# Reading a minibinder interface, change by change

Our target is an AraC-type arabinose-binding/dimerisation domain-containing protein from Xanthomonadaceae: MKTRLSLLLAALAATTLVPAAAHEPPATSAPAPRLADLAPPADGASERKVTPIGQYGATRVMQLQLKAGTTMPAHAAPERVLVVVLAGRGSFGFGTEQVPLHGRQVLHMAPGEEHSVNAETDLDLLLVRIDEATSD

Our starting design is a 94-residue minibinder: SEFFRKVSKSQRKLFPYLFEGGKKLSKEEVKEIYETFKEYINKYKGKEKEYAKTALDIIFKEVAKGESDLEKIKKKNKISDDEFQAFMYYVFVS

The predicted pose of the binder on its target:
């Protein structure tokens, strides 16, 4: 990376993604961003906000923001998931086990592992989803 | 699980189409992806499963016509924030 000014210019280009989405994507690769801003703190009415970040081959990155008090019922993802806790407190449930979360942690979930989520405060998560079925 | 691989494949096709200016989906692909996510959403537990199913139906009606702009679809069809975010969660996150 050249300078912080160069990163700001790249961020401005990413900020104008609507115009980039309006013209032909590059011939050789998907327009997944090299550098992306994450969503600012959510202030909408919904209990949750999902923000797509990018698809990088077999890996997909999403941001999940939950309002304090939100509970997500048990689910299982088809991929391996790394959950990076960006901010807040909450817990993930795995059957009868409850795993408390706070900022600066990474939680791992295996493919097909059922889990539930409870946000104690506003909870900001980065989800890195890795599809291992295509690797072998 | 064969079904989970089908879900992952569908997610990998749909994500760039909706969010990254990816290649257009054929009518066959749109139908297959829709049916896969309809089944996938039905496997989950939760009070907002019906919100996700409603949004899925509306969004894929527009996707079948070649639309890829989710904000335009949401506004045109008056999809609520709860319905839209349930779709995003149950299709791409859970």

The site spans target strands around Val50, Met62 and Leu127, and loops around His75 and Asp131. The binder meets it with helix 1, helix 5 and several loops. Every structure and outcome we will see is computed, and none has been checked by experiment.

## Step 1

We begin with serine 8 to alanine. This helix 1 serine hydrogen-bonds to target Glu79.

The modelled interface is about as stable as before, so we keep the starting design. Alanine only grazes the target, suggesting that this hydrogen bond contributes little.

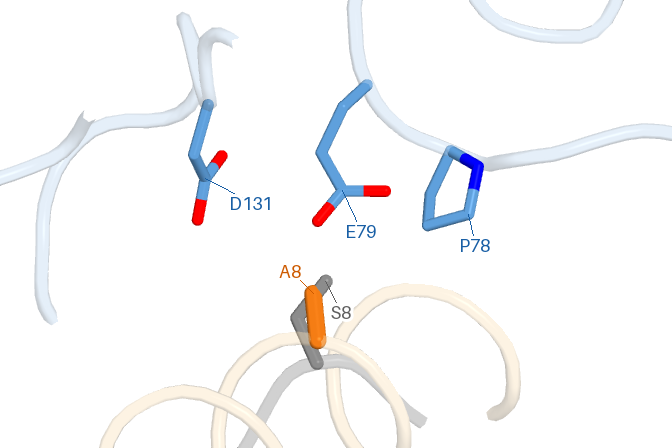
Serine 8 to alanine, with the old side chain gray, the new one orange, and target Pro78, Glu79 and Asp131 blue. Here and below, any dashes link polar atoms that lie close in one sampled model; the text counts only contacts that most of the models share.

## Step 2

Next come tyrosine 89 to aspartate and phenylalanine 92 to tyrosine, on helix 5. Tyr89 rests on target Arg48, Val50, Leu64, Met72 and His75. Phe92 touches target Met62 and bonds through its backbone to Arg129.

Swapped into the current lead, they severely impair predicted binding. No reliable pose emerges. A charge on this largely hydrophobic patch may be costly, though either change could be responsible.

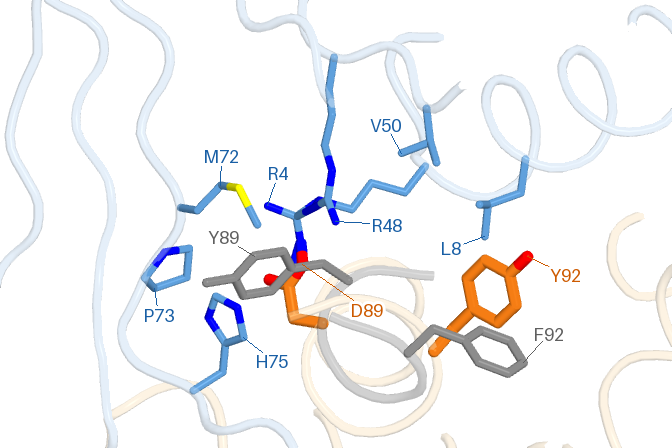
Tyrosine 89 to aspartate and phenylalanine 92 to tyrosine, with target Arg48, Val50, Met72 and His75.

## Step 3

Now take arginine 12 to glutamine and glutamate 35 to aspartate. Arg12, in helix 1, contacts target Gln55 and forms a salt bridge with Asp131. Glu35, in helix 2, has no lasting target contact.

Predicted affinity rises, and this becomes the current lead. Gln12 keeps a backbone bond to target Gln55 and hydrogen-bonds to Asp131, while Asp35 stays off the interface. A neutral partner apparently suffices for Asp131, but we cannot divide the credit.

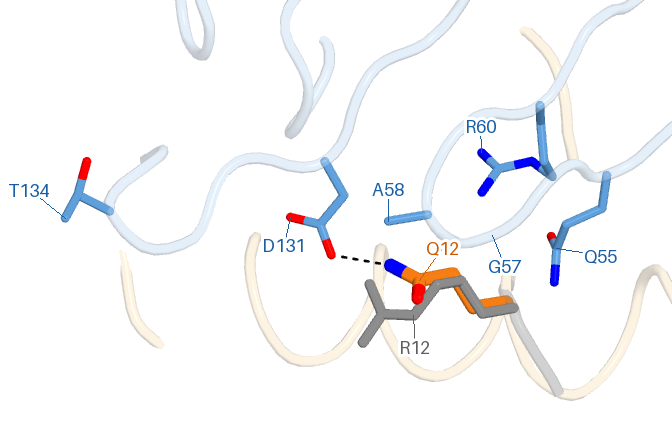
Arginine 12 to glutamine, with target Gln55 and Asp131.

## Step 4

Here we have glycine 46 to tryptophan and valine 93 to methionine. Gly46 sits in a loop without steady target contact. Val93, on helix 5, packs against target Val50 and Leu127.

The computed interaction roughly keeps its strength, and the current lead stands. Trp46 reaches target Pro73 and His75. Met93 adds target Met62 and Leu64 but loses a backbone bond to Arg129, and binder Tyr89 leaves Leu64. Gains and losses may cancel.

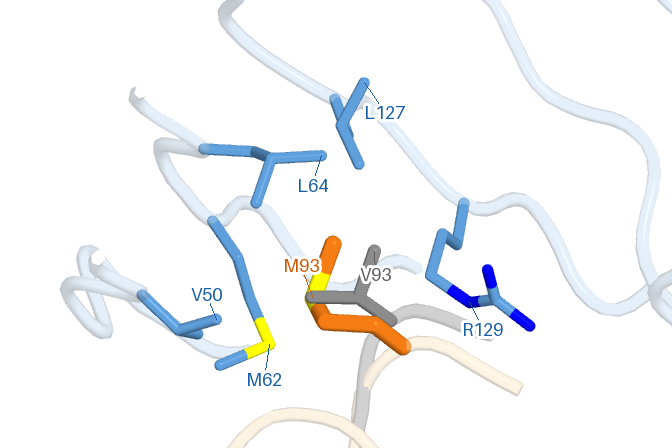
Valine 93 to methionine, with target Val50, Met62, Leu64 and Leu127.

## Step 5

Tyrosine 89 to aspartate and phenylalanine 92 to tyrosine return, now on the current lead. The original rings cover target Arg48, Val50, Met62, Leu64 and Met72.

The pair seems to hurt predicted binding badly and is dropped. Again there is no trustworthy pose, consistent with this patch needing hydrophobic cover.

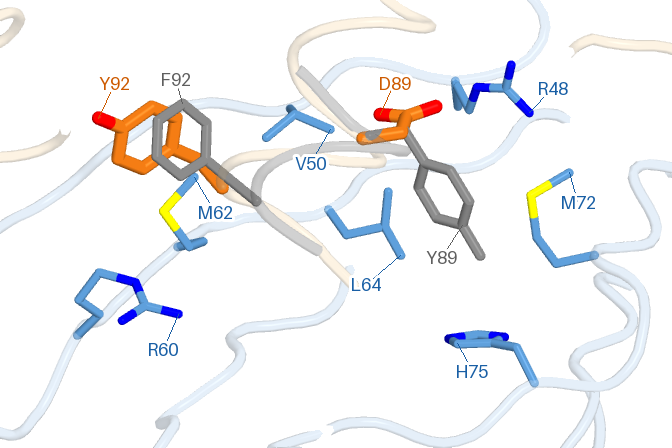
Tyrosine 89 to aspartate and phenylalanine 92 to tyrosine, laid onto the earlier pose beside target Val50, Met62 and Met72.

## Step 6

Consider glutamate 48 to aspartate. This binder loop residue forms a salt bridge with target Arg48, near the like-charged Glu47.

The modelled interface is plausibly more stable, and we carry the change forward. The shorter acid keeps both neighbours, and binder Pro16 now touches target Gln55. The contacts do not clearly explain the gain.

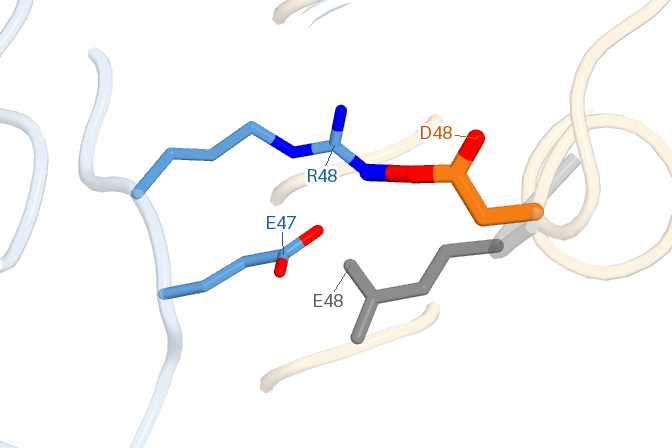
Glutamate 48 to aspartate, with target Glu47 and Arg48.

## Step 7

We turn to glutamate 20 to proline and valine 93 to tyrosine. Glu20, in a loop, touches target Ala32 and Gly54 and hydrogen-bonds to the Gln55 backbone. Val93 meets target Val50 and Leu127.

These changes impair predicted binding, so we leave them behind. Tyr93 extends to target Leu64, Met72 and His75, but Pro20 loses the hydrogen bond, and binder Phe15 leaves target Met62. Those losses may outweigh the extra packing.

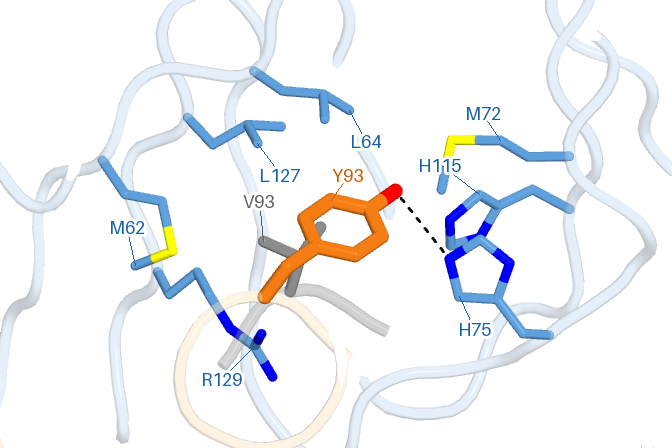
Valine 93 to tyrosine, with target Leu64, Met72, His75 and Leu127.

## Step 8

Now we pair glutamine 12 to arginine with glutamine 85 to aspartate. Gln12 bonds to target Gln55 and Asp131. Gln85, on helix 5, touches target Lys49 and hydrogen-bonds to the Val50 backbone.

Computed affinity falls, and the current lead stays. Arg12 restores its salt bridge, while Asp85 bonds to target Ser46 instead of Val50. Either change could matter, but the shorter aspartate plausibly suits that strand less well.

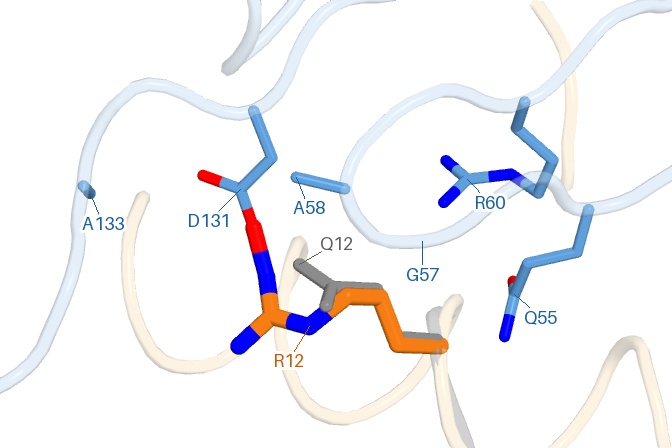
Glutamine 12 to arginine, with target Gln55 and Asp131.

## Step 9

Next are serine 8 to arginine and phenylalanine 92 to valine. Ser8 now bonds to target Glu79 and Asp131, and Phe92 lies against target Met62.

The predicted interaction loses much of its strength, and we discard the variant. With no dependable pose, we can only guess that arginine crowds the interface or valine leaves Met62 uncovered.

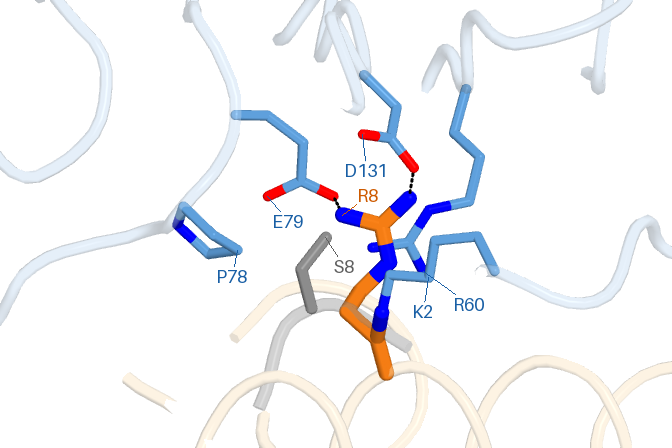
Serine 8 to arginine, with target Arg60, Glu79 and Asp131.

## Step 10

Here is glutamine 85 to methionine, alone. The glutamine touches target Lys49 and bonds to the Val50 backbone.

The change seems to hurt predicted binding and is not kept. Met85 packs against target Arg48 and Lys49 but has no amide for that bond, which is the likely cost. Binder Asp82 also loses its bond to target Ser46.

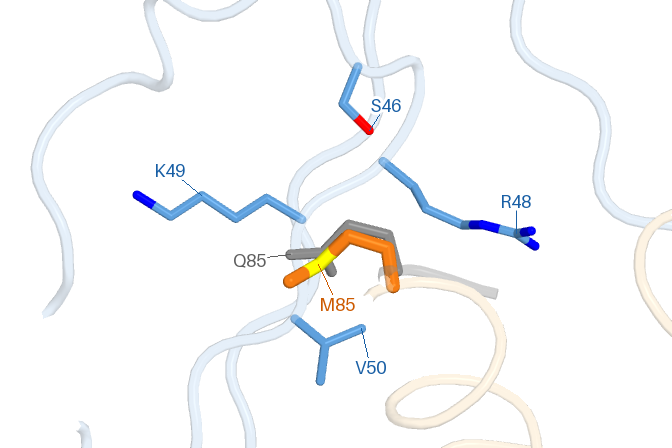
Glutamine 85 to methionine, with target Arg48, Lys49 and Val50.

## Step 11

We try glutamine 11 to arginine with serine 94 to glutamine. Gln11, in helix 1, packs against and hydrogen-bonds to target Arg60. Ser94, the binder's last residue, touches target His75.

The computed interface is plausibly more stable, giving us a new current lead. Arg11 still touches target Arg60 and gains a salt bridge to Glu79, despite nearby Arg129. Gln94 keeps its contact, and binder Phe4 and Val7 add packing around target Ala77 and Pro78. The salt bridge may help, though neither change is tested alone.

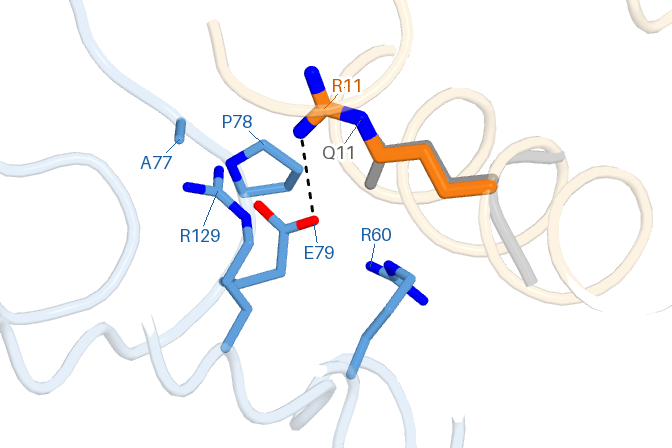
Glutamine 11 to arginine, with target Arg60, Glu79 and Arg129.

## Step 12

Now come arginine 11 to lysine and phenylalanine 15 to asparagine. Arg11 meets target Arg60 and Glu79. Phe15, also in helix 1, spans target Pro52, Gly54, Gln55, Arg60 and Met62.

Together they sharply impair modelled binding and are set aside. Lys11 keeps the salt bridge but leaves target Arg60, Asn15 only brushes Gln55, and the binder shifts. Losing the ring's broad packing is a likely cause.

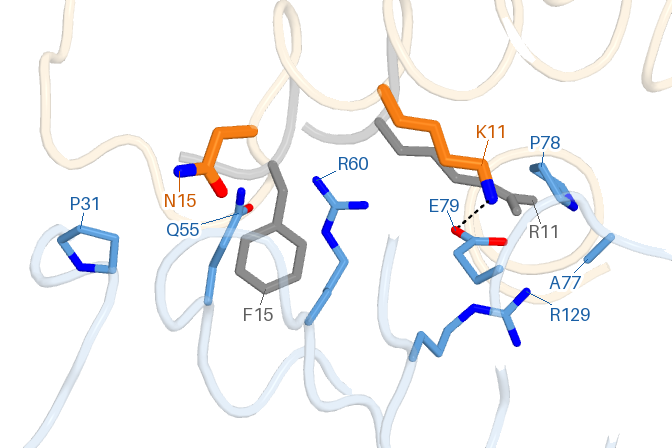
Arginine 11 to lysine and phenylalanine 15 to asparagine, with target Gln55, Arg60 and Glu79.

## Step 13

On helix 5, take glutamine 85 to tyrosine and methionine 88 to tyrosine. Gln85 touches target Ser46 and Lys49 and bonds to Val50. Met88 rests on target Val50 and Pro52.

Predicted affinity falls steeply, so the current lead holds. Both rings keep those packing partners, but the bond to Val50 disappears. That loss and the added bulk may both contribute.

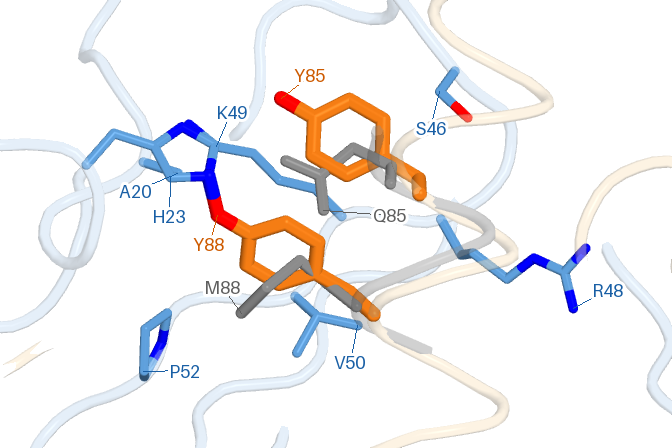
Glutamine 85 to tyrosine and methionine 88 to tyrosine, with target Lys49, Val50 and Pro52.

## Step 14

In helix 1, we have phenylalanine 15 to leucine and leucine 18 to lysine. Phe15 covers the patch around target Pro52 and Met62, while Leu18 merely grazes target Thr28.

The modelled interaction loses strength, and we keep neither change. Leu15 hardly reaches target Arg60, Lys18 makes no steady contact, and the binder moves. Hydrophobicity alone may not replace the ring's shape.

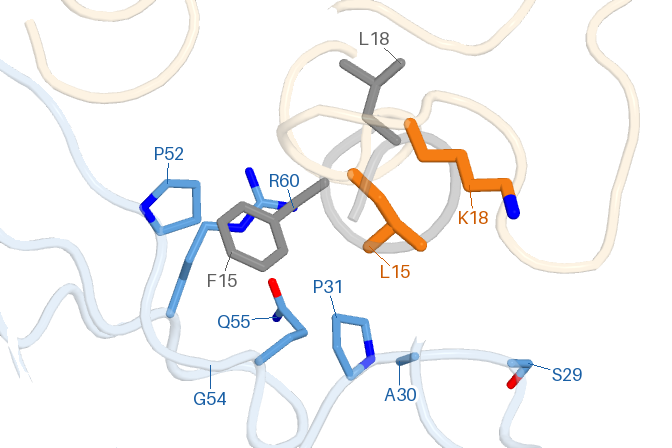
Phenylalanine 15 to leucine and leucine 18 to lysine, with target Pro52, Gln55 and Arg60.

## Step 15

Consider arginine 11 to leucine and tyrosine 89 to isoleucine. Arg11 pairs with target Glu79. Tyr89 now packs against target Arg48 and Met72 and hydrogen-bonds to His75.

The changes seem to hurt predicted binding greatly and are dropped. Leu11 cannot form the salt bridge, Ile89 touches only target Arg48 and Val50, and the pose shifts. Either loss could unseat the binder.

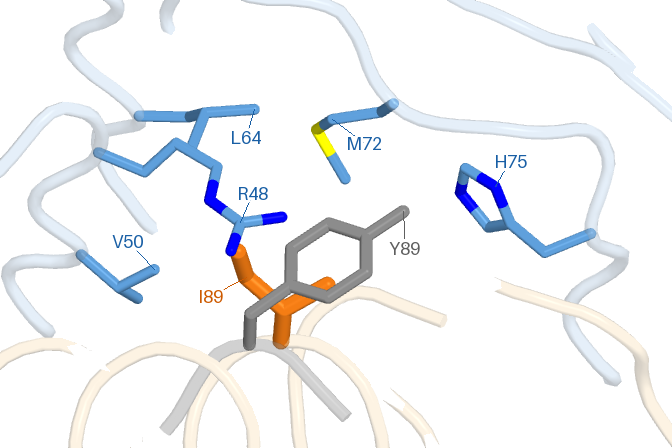
Tyrosine 89 to isoleucine, with target Arg48, Val50, Met72 and His75.

## Step 16

Next we combine glutamate 20 to valine and glutamine 85 to leucine. The original side chains hydrogen-bond to the target backbone at Gln55 and Val50, respectively.

The modelled interface is plausibly far less stable, and the current lead remains. Val20 still touches target Pro31, and Leu85 touches Ser46 and Lys49, but both bonds are gone. Packing apparently cannot substitute for them.

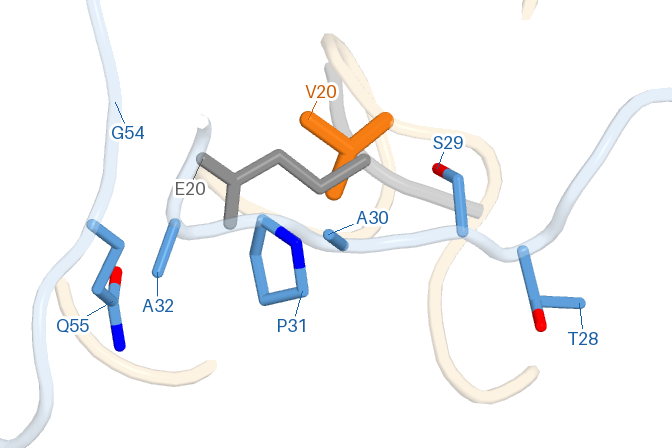
Glutamate 20 to valine, with target Pro31, Ala32 and Gln55.

## Step 17

Now take phenylalanine 19 to tyrosine. This helix 1 ring lies against target Pro52.

Swapped into the current lead, the change impairs predicted binding and is not kept. Tyr19 still touches Pro52, while binder Tyr44 loses its packing on target Ala76. These contacts leave the hydroxyl's cost unexplained.

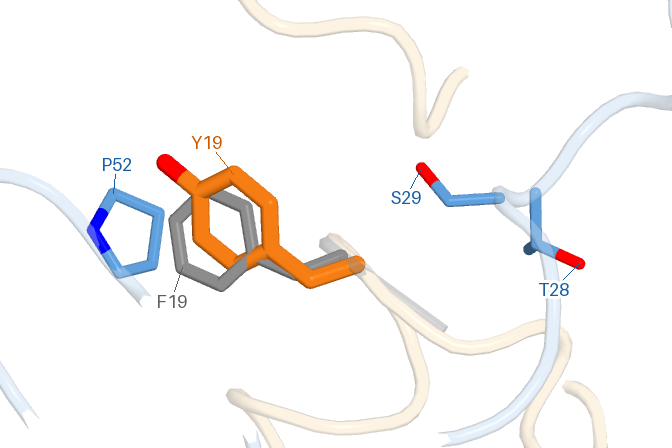
Phenylalanine 19 to tyrosine, with target Thr28, Ser29 and Pro52.

## What this target wants

The best design comes from step 11 and carries Arg11, Gln12, Asp35, Asp48 and Gln94. Its interface is confidently modelled, and its predicted binding is far better than the starting design's.

Here is its sequence: SEFFRKVSKSRQKLFPYLFEGGKKLSKEEVKEIYDTFKEYINKYKGKDKEYAKTALDIIFKEVAKGESDLEKIKKKNKISDDEFQAFMYYVFVQ

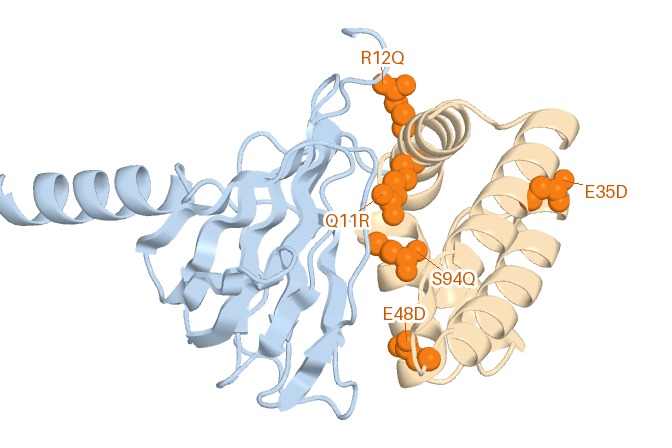
The final complex, with the target pale blue, the binder pale orange and the changed side chains as orange spheres.

The predictions favor two hydrophobic anchors on the binder. Phe15 and Phe19 cover the area around target Pro52, while Met88, Tyr89, Phe92 and Val93 cover target Val50, Met62, Met72 and Leu127.

Around these, they favor well-placed polar side chains: binder Gln85 and Glu20 bonding to the target backbone, and binder Asp48 facing target Arg48. Binder Arg11 opposite target Glu79, and Gln12 beside target Gln55, also look suitable, though each arrives with a second change.

They argue against shrinking the rings at binder positions 15, 89 and 92, adding a hydroxyl at 19, or trading the hydrogen bonds at 20 and 85 for packing. Much of that evidence comes from paired changes, so individual blame remains uncertain.